Scientist: The target is a cyclophilin TM1367-like domain-containing protein from Thermoprotei: MCDLRIAVKRPNGSVLVEAEIYRDWCPLNYEIISAILPAKARAYTLDSYAVYFTLGIRVLLEKPYESAKPGDVLVIPYTNSIAVVIEPVEKLRFKSTLIGKTVGGFETLRNIRKGEPVIIDRVTKSKASGAAPWERGR

The starting minibinder is: GRITKHMVRFVRILLAQGAPNPEVLRDFLKKAEGGAKYISDEELQKLKRAHPEQAKVFRRLLSQ

Predicted starting complex, target first:
Amino acid sequence: MCDLRIAVKRPNGSVLVEAEIYRDWCPLNYEIISAILPAKARAYTLDSYAVYFTLGIRVLLEKPYESAKPGDVLVIPYTNSIAVVIEPVEKLRFKSTLIGKTVGGFETLRNIRKGEPVIIDRVTKSKASGAAPWERGR
Amino acid sequence: GRITKHMVRFVRILLAQGAPNPEVLRDFLKKAEGGAKYISDEELQKLKRAHPEQAKVFRRLLSQ
Repeated sequence: MCDLRIAVKRPNGSVLVEAEIYRDWCPLNYEIISAILPAKARAYTLDSYAVYFTLGIRVLLEKPYESAKPGDVLVIPYTNSIAVVIEPVEKLRFKSTLIGKTVGGFETLRNIRKGEPVIIDRVTKSKASGAAPWERGR
Repeated sequence: GRITKHMVRFVRILLAQGAPNPEVLRDFLKKAEGGAKYISDEELQKLKRAHPEQAKVFRRLLSQ
């Protein structure tokens, strides 16, 4: 089974963050996310340690995950969301399941405006284009 | 459609999380855990009416 590569984008197409969702960690949430892409969402900050993107579908607490590191990608059932952790946290405020990791940086998420609209979509880029600078043949 | 292990687990977790219309979810589990291998189109429609936001997920989990 292939993992799922996603991007969170502003409506104008600018990429805020990319992530890889690992099916082996979260087979049910993998199928949920795969089923709804492309998805419209809204971005919110969670305390100072994460940004979450609200979905129009329930996500599942497949496996509890209590402490998180920057670059962790979670689902949060309470907010029906995918989240990206941007600061270390010993105990997550809401029960969550780890579903993957960011690819590349996530610094753009530090400037998210409350309720900012985003689009979450599958990445279909070839390795010859659209990749991070080092991936494009530095 | 064909009832899979993932479909059963999906419905079980939805119930544990307090999803609405739990009687529809429990009816499905009773049949699946009782050995049913397939659900009818009518049963699938019942699930979709109770949980319309999950319809695409049901289709994915019930397919091969």

The structures are computed rather than measured, and every change in binding reflects a prediction of that variant's interface.

Is it correct that the binder's Ala16→Glu variant outperforms this starting template?

Colleague: No, predicted performance is on par, so the template stays. Position 16 is in helix 1, and neither alanine nor glutamate makes steady contact with the target, which probably explains the tolerance.

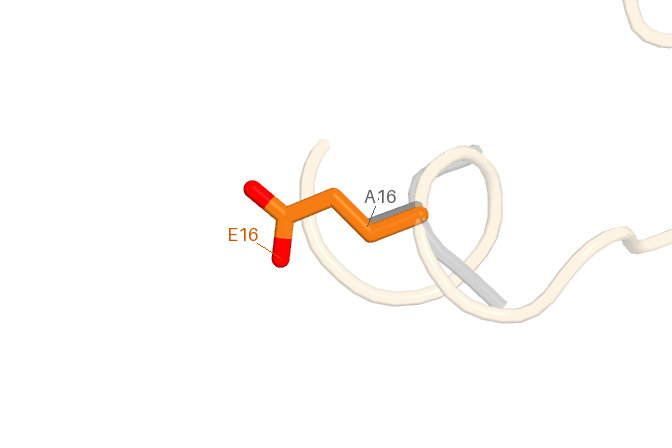
Ala16→Glu, with the old side chain gray and the new one orange; target residues, blue in close-ups, are too distant to appear here. Here and below, any dashes link polar atoms that lie close in one sampled model; some don't hold up in repeat predictions, and the text doesn't count them.

Scientist: Do Glu53→Gly and Arg60→Ala impair binding?

Colleague: Yes, predicted binding is severely impaired. In the template, loop residue Glu53 forms a salt bridge with target Arg58, while Arg60 in helix 4 pairs with target Glu31 and rests against Ser34 and Ala35. Without both charges the binder cannot be placed reliably, though either loss could be responsible.

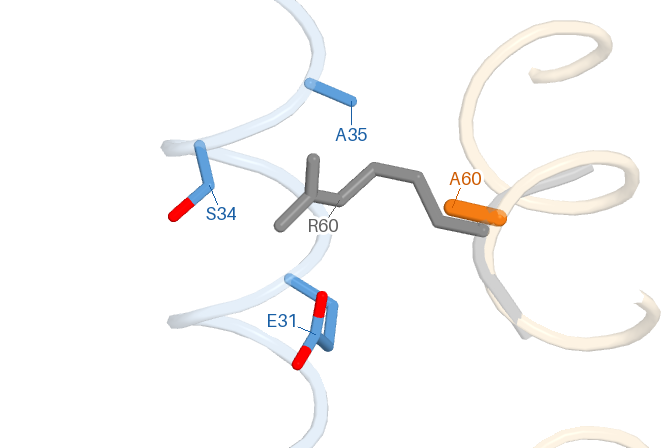
Arg60→Ala, overlaid on the template's position, with target Glu31, Ser34 and Ala35.

Scientist: Is Arg9→Glu with Arg49→Lys an upgrade?

Colleague: No, a predicted downgrade. Arg9 in helix 1 forms a salt bridge with target Glu62 and hydrogen bonds to its backbone. Glutamate loses both, keeping only the contact with target Leu28, and binder His6 and Phe10 lose some packing. Position 49 in helix 3 has no steady contact either way, so the charge reversal is the likelier cause, though it isn't isolated.

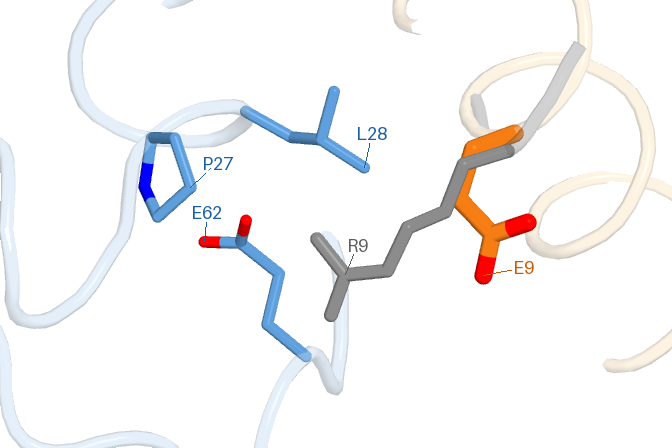
Arg9→Glu with target Pro27, Leu28 and Glu62.

Scientist: Does Ala19→Met bring about stronger binding than the template's?

Colleague: No, modelled binding weakens sharply, and the binder's placement becomes uncertain. This loop alanine only grazes target Arg58, so its contacts don't explain the drop. The loop may lack room for methionine.

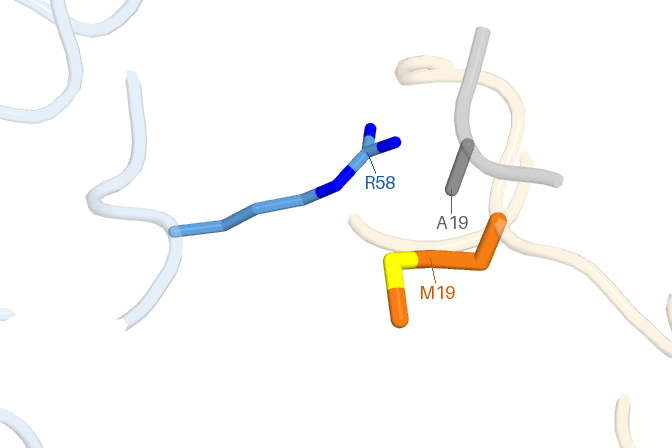
Ala19→Met beside target Arg58.

Scientist: Does the binder bind better with Arg9→Ile?

Colleague: No, it is predicted to bind far worse, with no dependable bound arrangement. Isoleucine could in principle cover target Leu28, but it cannot supply arginine's charge or side-chain hydrogen bond to Glu62. Together with the glutamate result, that suggests the polar pairing matters.

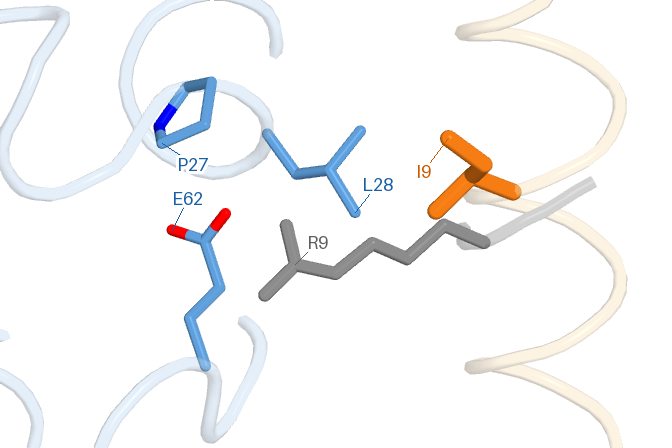
Arg9→Ile with target Pro27, Leu28 and Glu62.

Scientist: Do Pro20→Glu and Val57→Lys give the target a stronger partner?

Colleague: No, a much weaker one in the prediction, with no clear docking position. The template's loop residue Pro20 leans on target Arg58, and Val57 in helix 4 meets target Ile32. Burying lysine against that hydrophobic residue could be costly, and losing proline could loosen the loop.

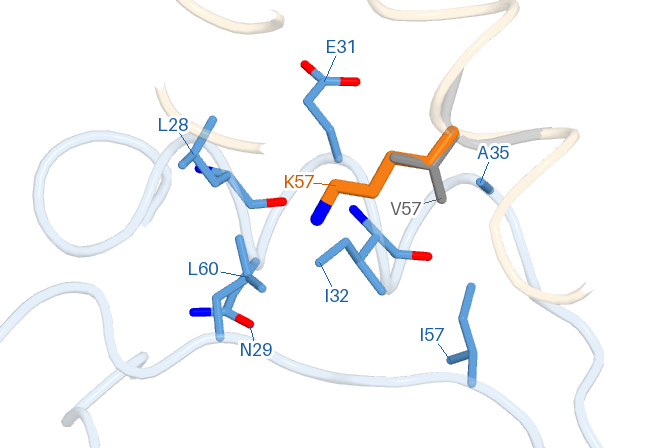
Val57→Lys, overlaid on the template's position, with target residues including Glu31, Ile32 and Ile57.

Scientist: Is it correct that Val57→Phe outperforms the template?

Colleague: No, it is predicted to underperform badly, and the complex becomes uncertain. Phenylalanine is still hydrophobic but much larger than valine, so the space beside target Ile32 probably limits side-chain size.

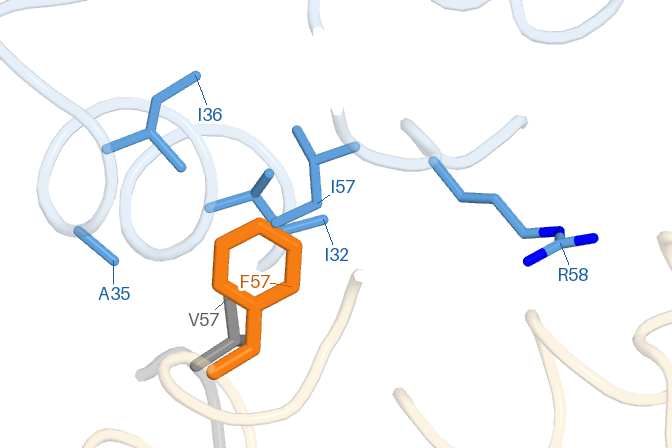
Val57→Phe, overlaid on the template's position, with target residues including Ile32, Ala35 and Ile36.

Scientist: Do Gln17→Lys and Gln54→Asp impair binding?

Colleague: Yes, computed binding suffers greatly, leaving no reliable placement. Gln17 in helix 1 hydrogen bonds to the backbone of target Val59 and Leu61 and lies against Leu60, while loop residue Gln54 touches target Ile57. Lysine cannot both donate and accept hydrogen bonds as an amide does, and aspartate would put a charge beside a hydrophobic residue. Either could hurt.

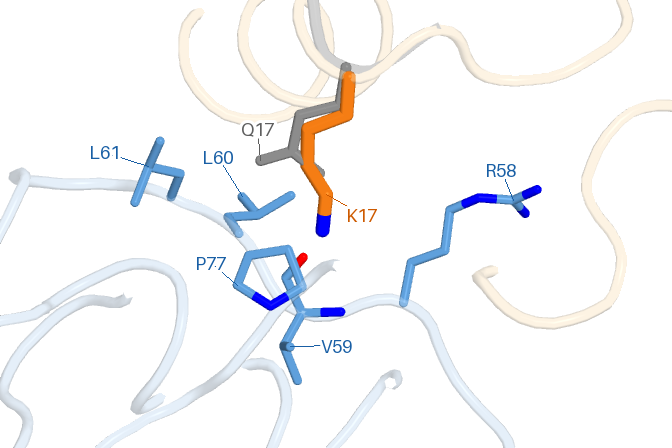
Gln17→Lys, overlaid on the template's position, with target residues including Val59, Leu60 and Leu61.

Scientist: Is His6→Asn with Ala16→Glu an upgrade?

Colleague: Yes, a predicted upgrade, and both mutations enter the template. In helix 1, His6 touches target Pro27 and Leu28, whereas Asn6 here touches only Leu28. Elsewhere, binder Ala19 settles against target Arg58, and binder Gln64 gains a hydrogen bond to target Glu31. Glu16 still has no steady contact and is neutral alone, which points to Asn6, although its own contacts don't explain the gain.

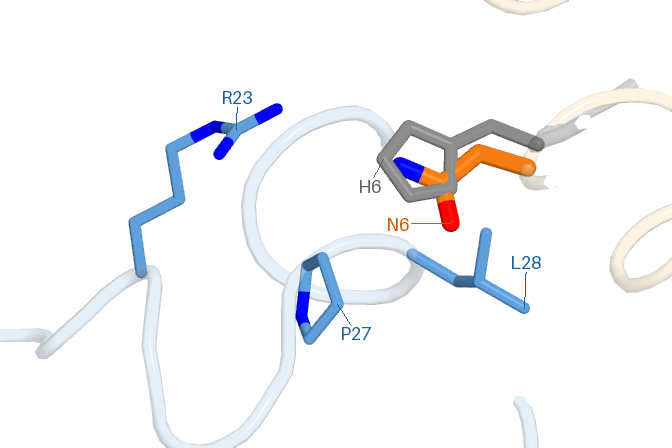
His6→Asn with target Arg23, Pro27 and Leu28.

Scientist: Do Asn6→Val and Gln17→Met bring about stronger binding than the new template's?

Colleague: No, predicted binding weakens greatly, and the binder has no settled position. Methionine cannot reproduce Gln17's hydrogen bonds to the target backbone, and branched valine may fit poorly beside target Leu28. This variant cannot separate those effects.

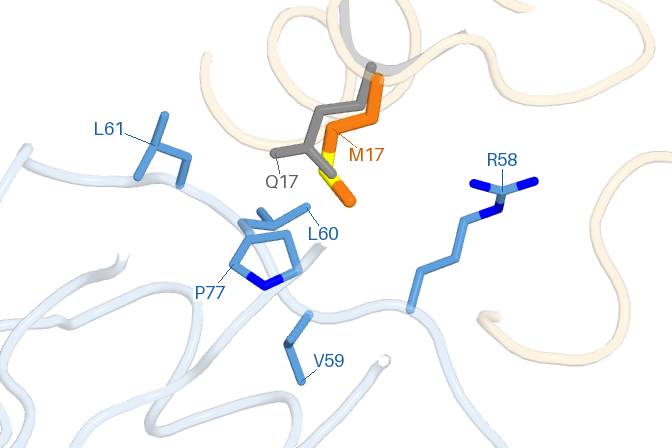
Gln17→Met, overlaid on the template's position, with target residues including Val59, Leu60 and Leu61.

Scientist: Does the binder bind better with Gln54→Phe?

Colleague: Yes, far better by prediction, and this becomes the template. Glutamine reaches only target Ile57, while phenylalanine spans Ile32, Ile57 and Arg58. The ring plausibly covers a hydrophobic patch that the amide leaves underused. Its neighbors gain packing too: binder Glu53 against target Ile57, and binder Val57 and Arg60 against target Glu31.

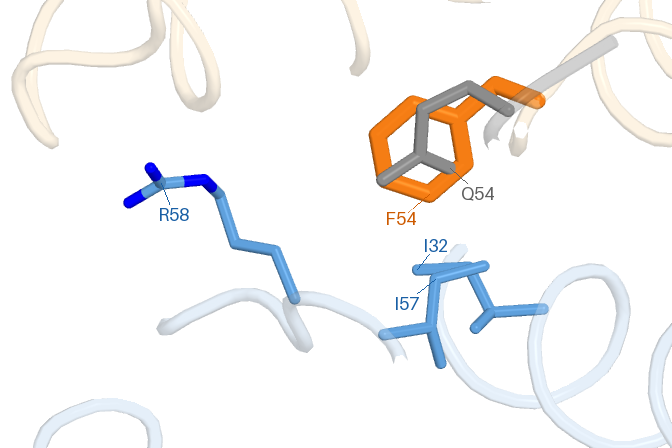
Gln54→Phe with target Ile32, Ile57 and Arg58.

Scientist: Does Gln17→Met alone give the target a stronger partner?

Colleague: No, a weaker one is expected. Methionine keeps the contact with target Leu60 and adds Arg58, but gives up the backbone hydrogen bonds to Val59 and Leu61. Extra packing apparently cannot replace those directional bonds.

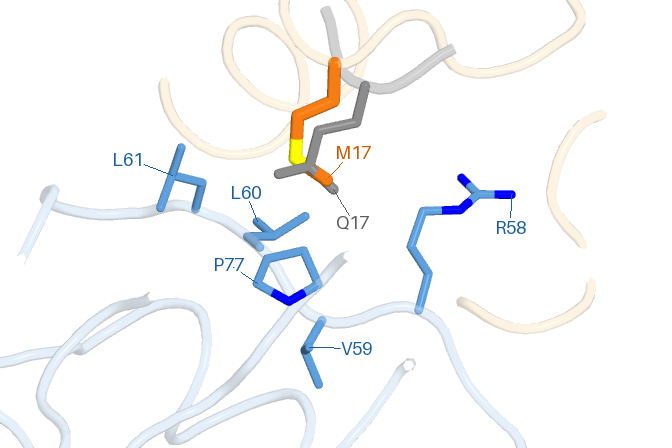
Gln17→Met with target Arg58, Val59, Leu60, Leu61 and Pro77.

Scientist: Is it correct that Gly18→Asp outperforms the template?

Colleague: No, computed performance is on par, so glycine stays. Either residue in this loop only brushes target Arg58, and aspartate forms no salt bridge with it. Simply placing an opposite charge nearby seems insufficient.

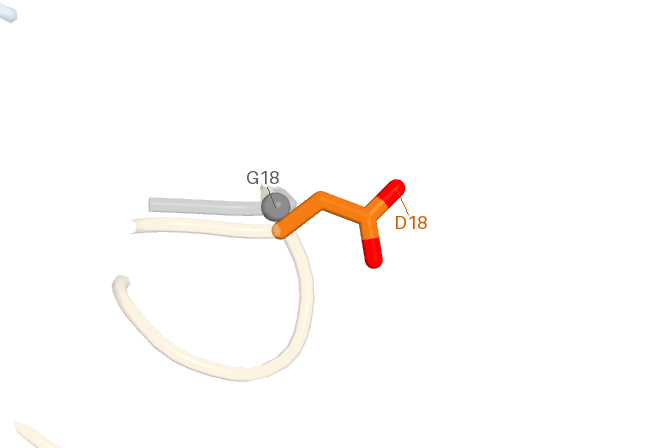
Gly18→Asp, with no target residue near enough to be drawn.

Scientist: Do Phe10→Tyr and Pro20→Phe impair binding?

Colleague: Yes, predicted binding is heavily impaired. Tyr10 in helix 1 retains phenylalanine's contacts with target Leu28, Ile32 and Leu60, and position 20 only skims target Arg58 before and after. However, binder Phe54 loses touch with target Ile32. A hydroxyl in the hydrophobic patch or a reshaped loop might be responsible, but the contacts explain little of so large a drop.

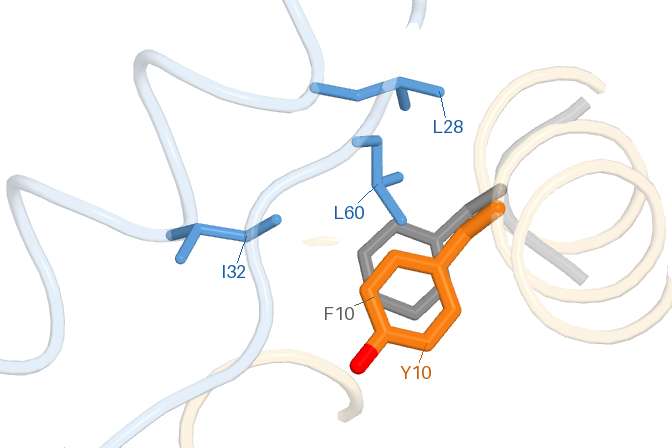
Phe10→Tyr with target Leu28, Ile32 and Leu60.

Scientist: Is Leu14→Tyr with Lys56→Val an upgrade?

Colleague: No, a steep predicted downgrade, with no trustworthy arrangement of the complex. In the template, Leu14 in helix 1 meets target Leu60, and Lys56 in helix 4 meets target Ala35. Tyrosine might bury an unpaired hydroxyl, while valine has less reach than lysine and is less favorable in helices. The blame could lie with either.

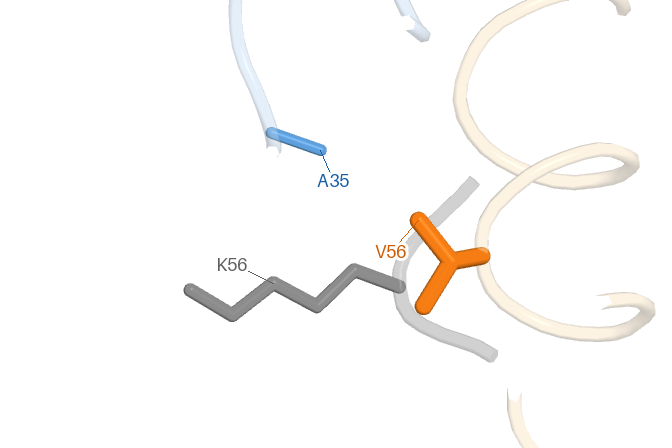
Lys56→Val, overlaid on the template's position, beside target Ala35.

Scientist: Do Asn6→Val and Phe10→Val bring about stronger binding?

Colleague: No, modelled binding falls sharply, and the docking becomes unclear. In this template Asn6 rests on target Pro27 and Leu28, while Phe10 bridges target Leu28, Ile32 and Leu60. Valine is probably too short to replace that ring. Still, both variants carrying Val6 fare badly, so it may contribute.

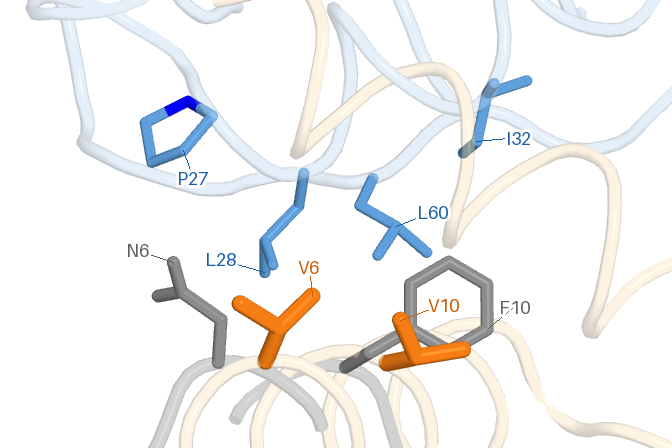
Phe10→Val and Asn6→Val, overlaid on the template's position, with target Pro27, Leu28, Ile32 and Leu60.

Scientist: Does the binder bind better with Val57→Ser and Arg60→Trp?

Colleague: No, far worse in the prediction, which cannot place it with confidence. Serine offers less hydrophobic surface to target Ile32, and bulky tryptophan cannot form arginine's salt bridge with target Glu31. Both are plausible causes.

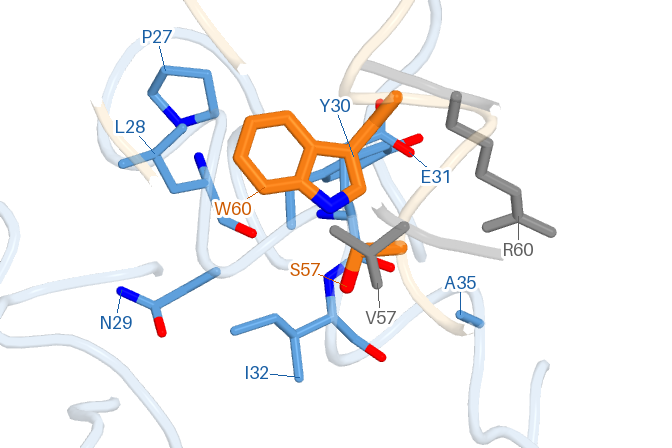
Arg60→Trp and Val57→Ser, overlaid on the template's position, with target residues including Glu31, Ile32 and Ala35.

Scientist: Do Asn6→His and Leu14→Phe give the target a stronger partner?

Colleague: No, an equivalent one by prediction, so the template stays. Histidine touches target Pro27 and Leu28 just as asparagine does. Phe14 keeps target Leu60 and adds Arg58, and binder Arg9 regains a hydrogen bond to the backbone of target Glu62. The mutations could each be neutral here, or their effects could cancel.

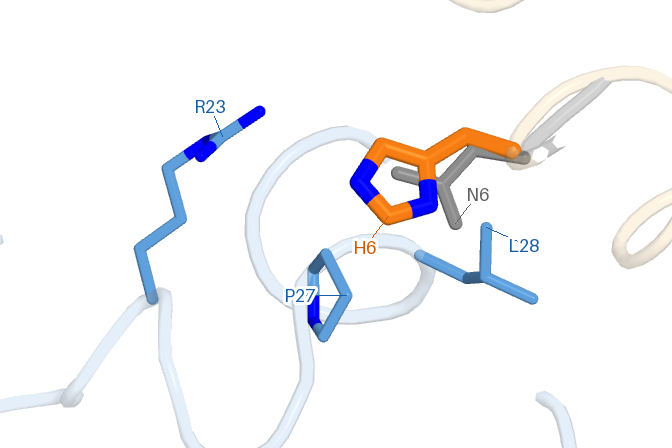
Asn6→His with target Arg23, Pro27 and Leu28.

Scientist: Which design is best overall?

Colleague: The one carrying His6→Asn, Ala16→Glu and Gln54→Phe. Its interface is confidently modelled, and its predicted binding is far better than the starting design's. Its sequence is: GRITKNMVRFVRILLEQGAPNPEVLRDFLKKAEGGAKYISDEELQKLKRAHPEFAKVFRRLLSQ

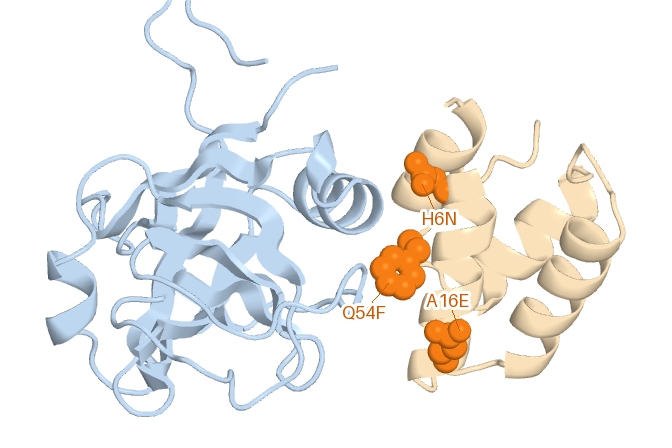
The final complex, with the target pale blue, the binder pale orange and the side chains that differ from the start as orange spheres.

Scientist: What does this target want from a binder?

Colleague: The predictions favor well-fitted hydrophobic cover over target Leu28, Ile32, Ile57 and Leu60. Phenylalanine at binder position 54 gives the clearest gain, alongside Phe10, Ile13, Leu14 and a compact Val57. Around that core, they favor specific polar partners: binder Arg9 for target Glu62, binder Gln17 for the backbone of target Val59 and Leu61, and probably binder Arg60 for target Glu31. Asparagine suits binder position 6, though histidine paired with Phe14 does about as well.

They argue against a large ring at binder position 57, methionine at 19, and trading Arg9 or Gln17 for hydrophobic side chains. Replacing Phe10 or Arg60, or making position 57 polar, also looks unfavorable, although that evidence comes only from paired mutations.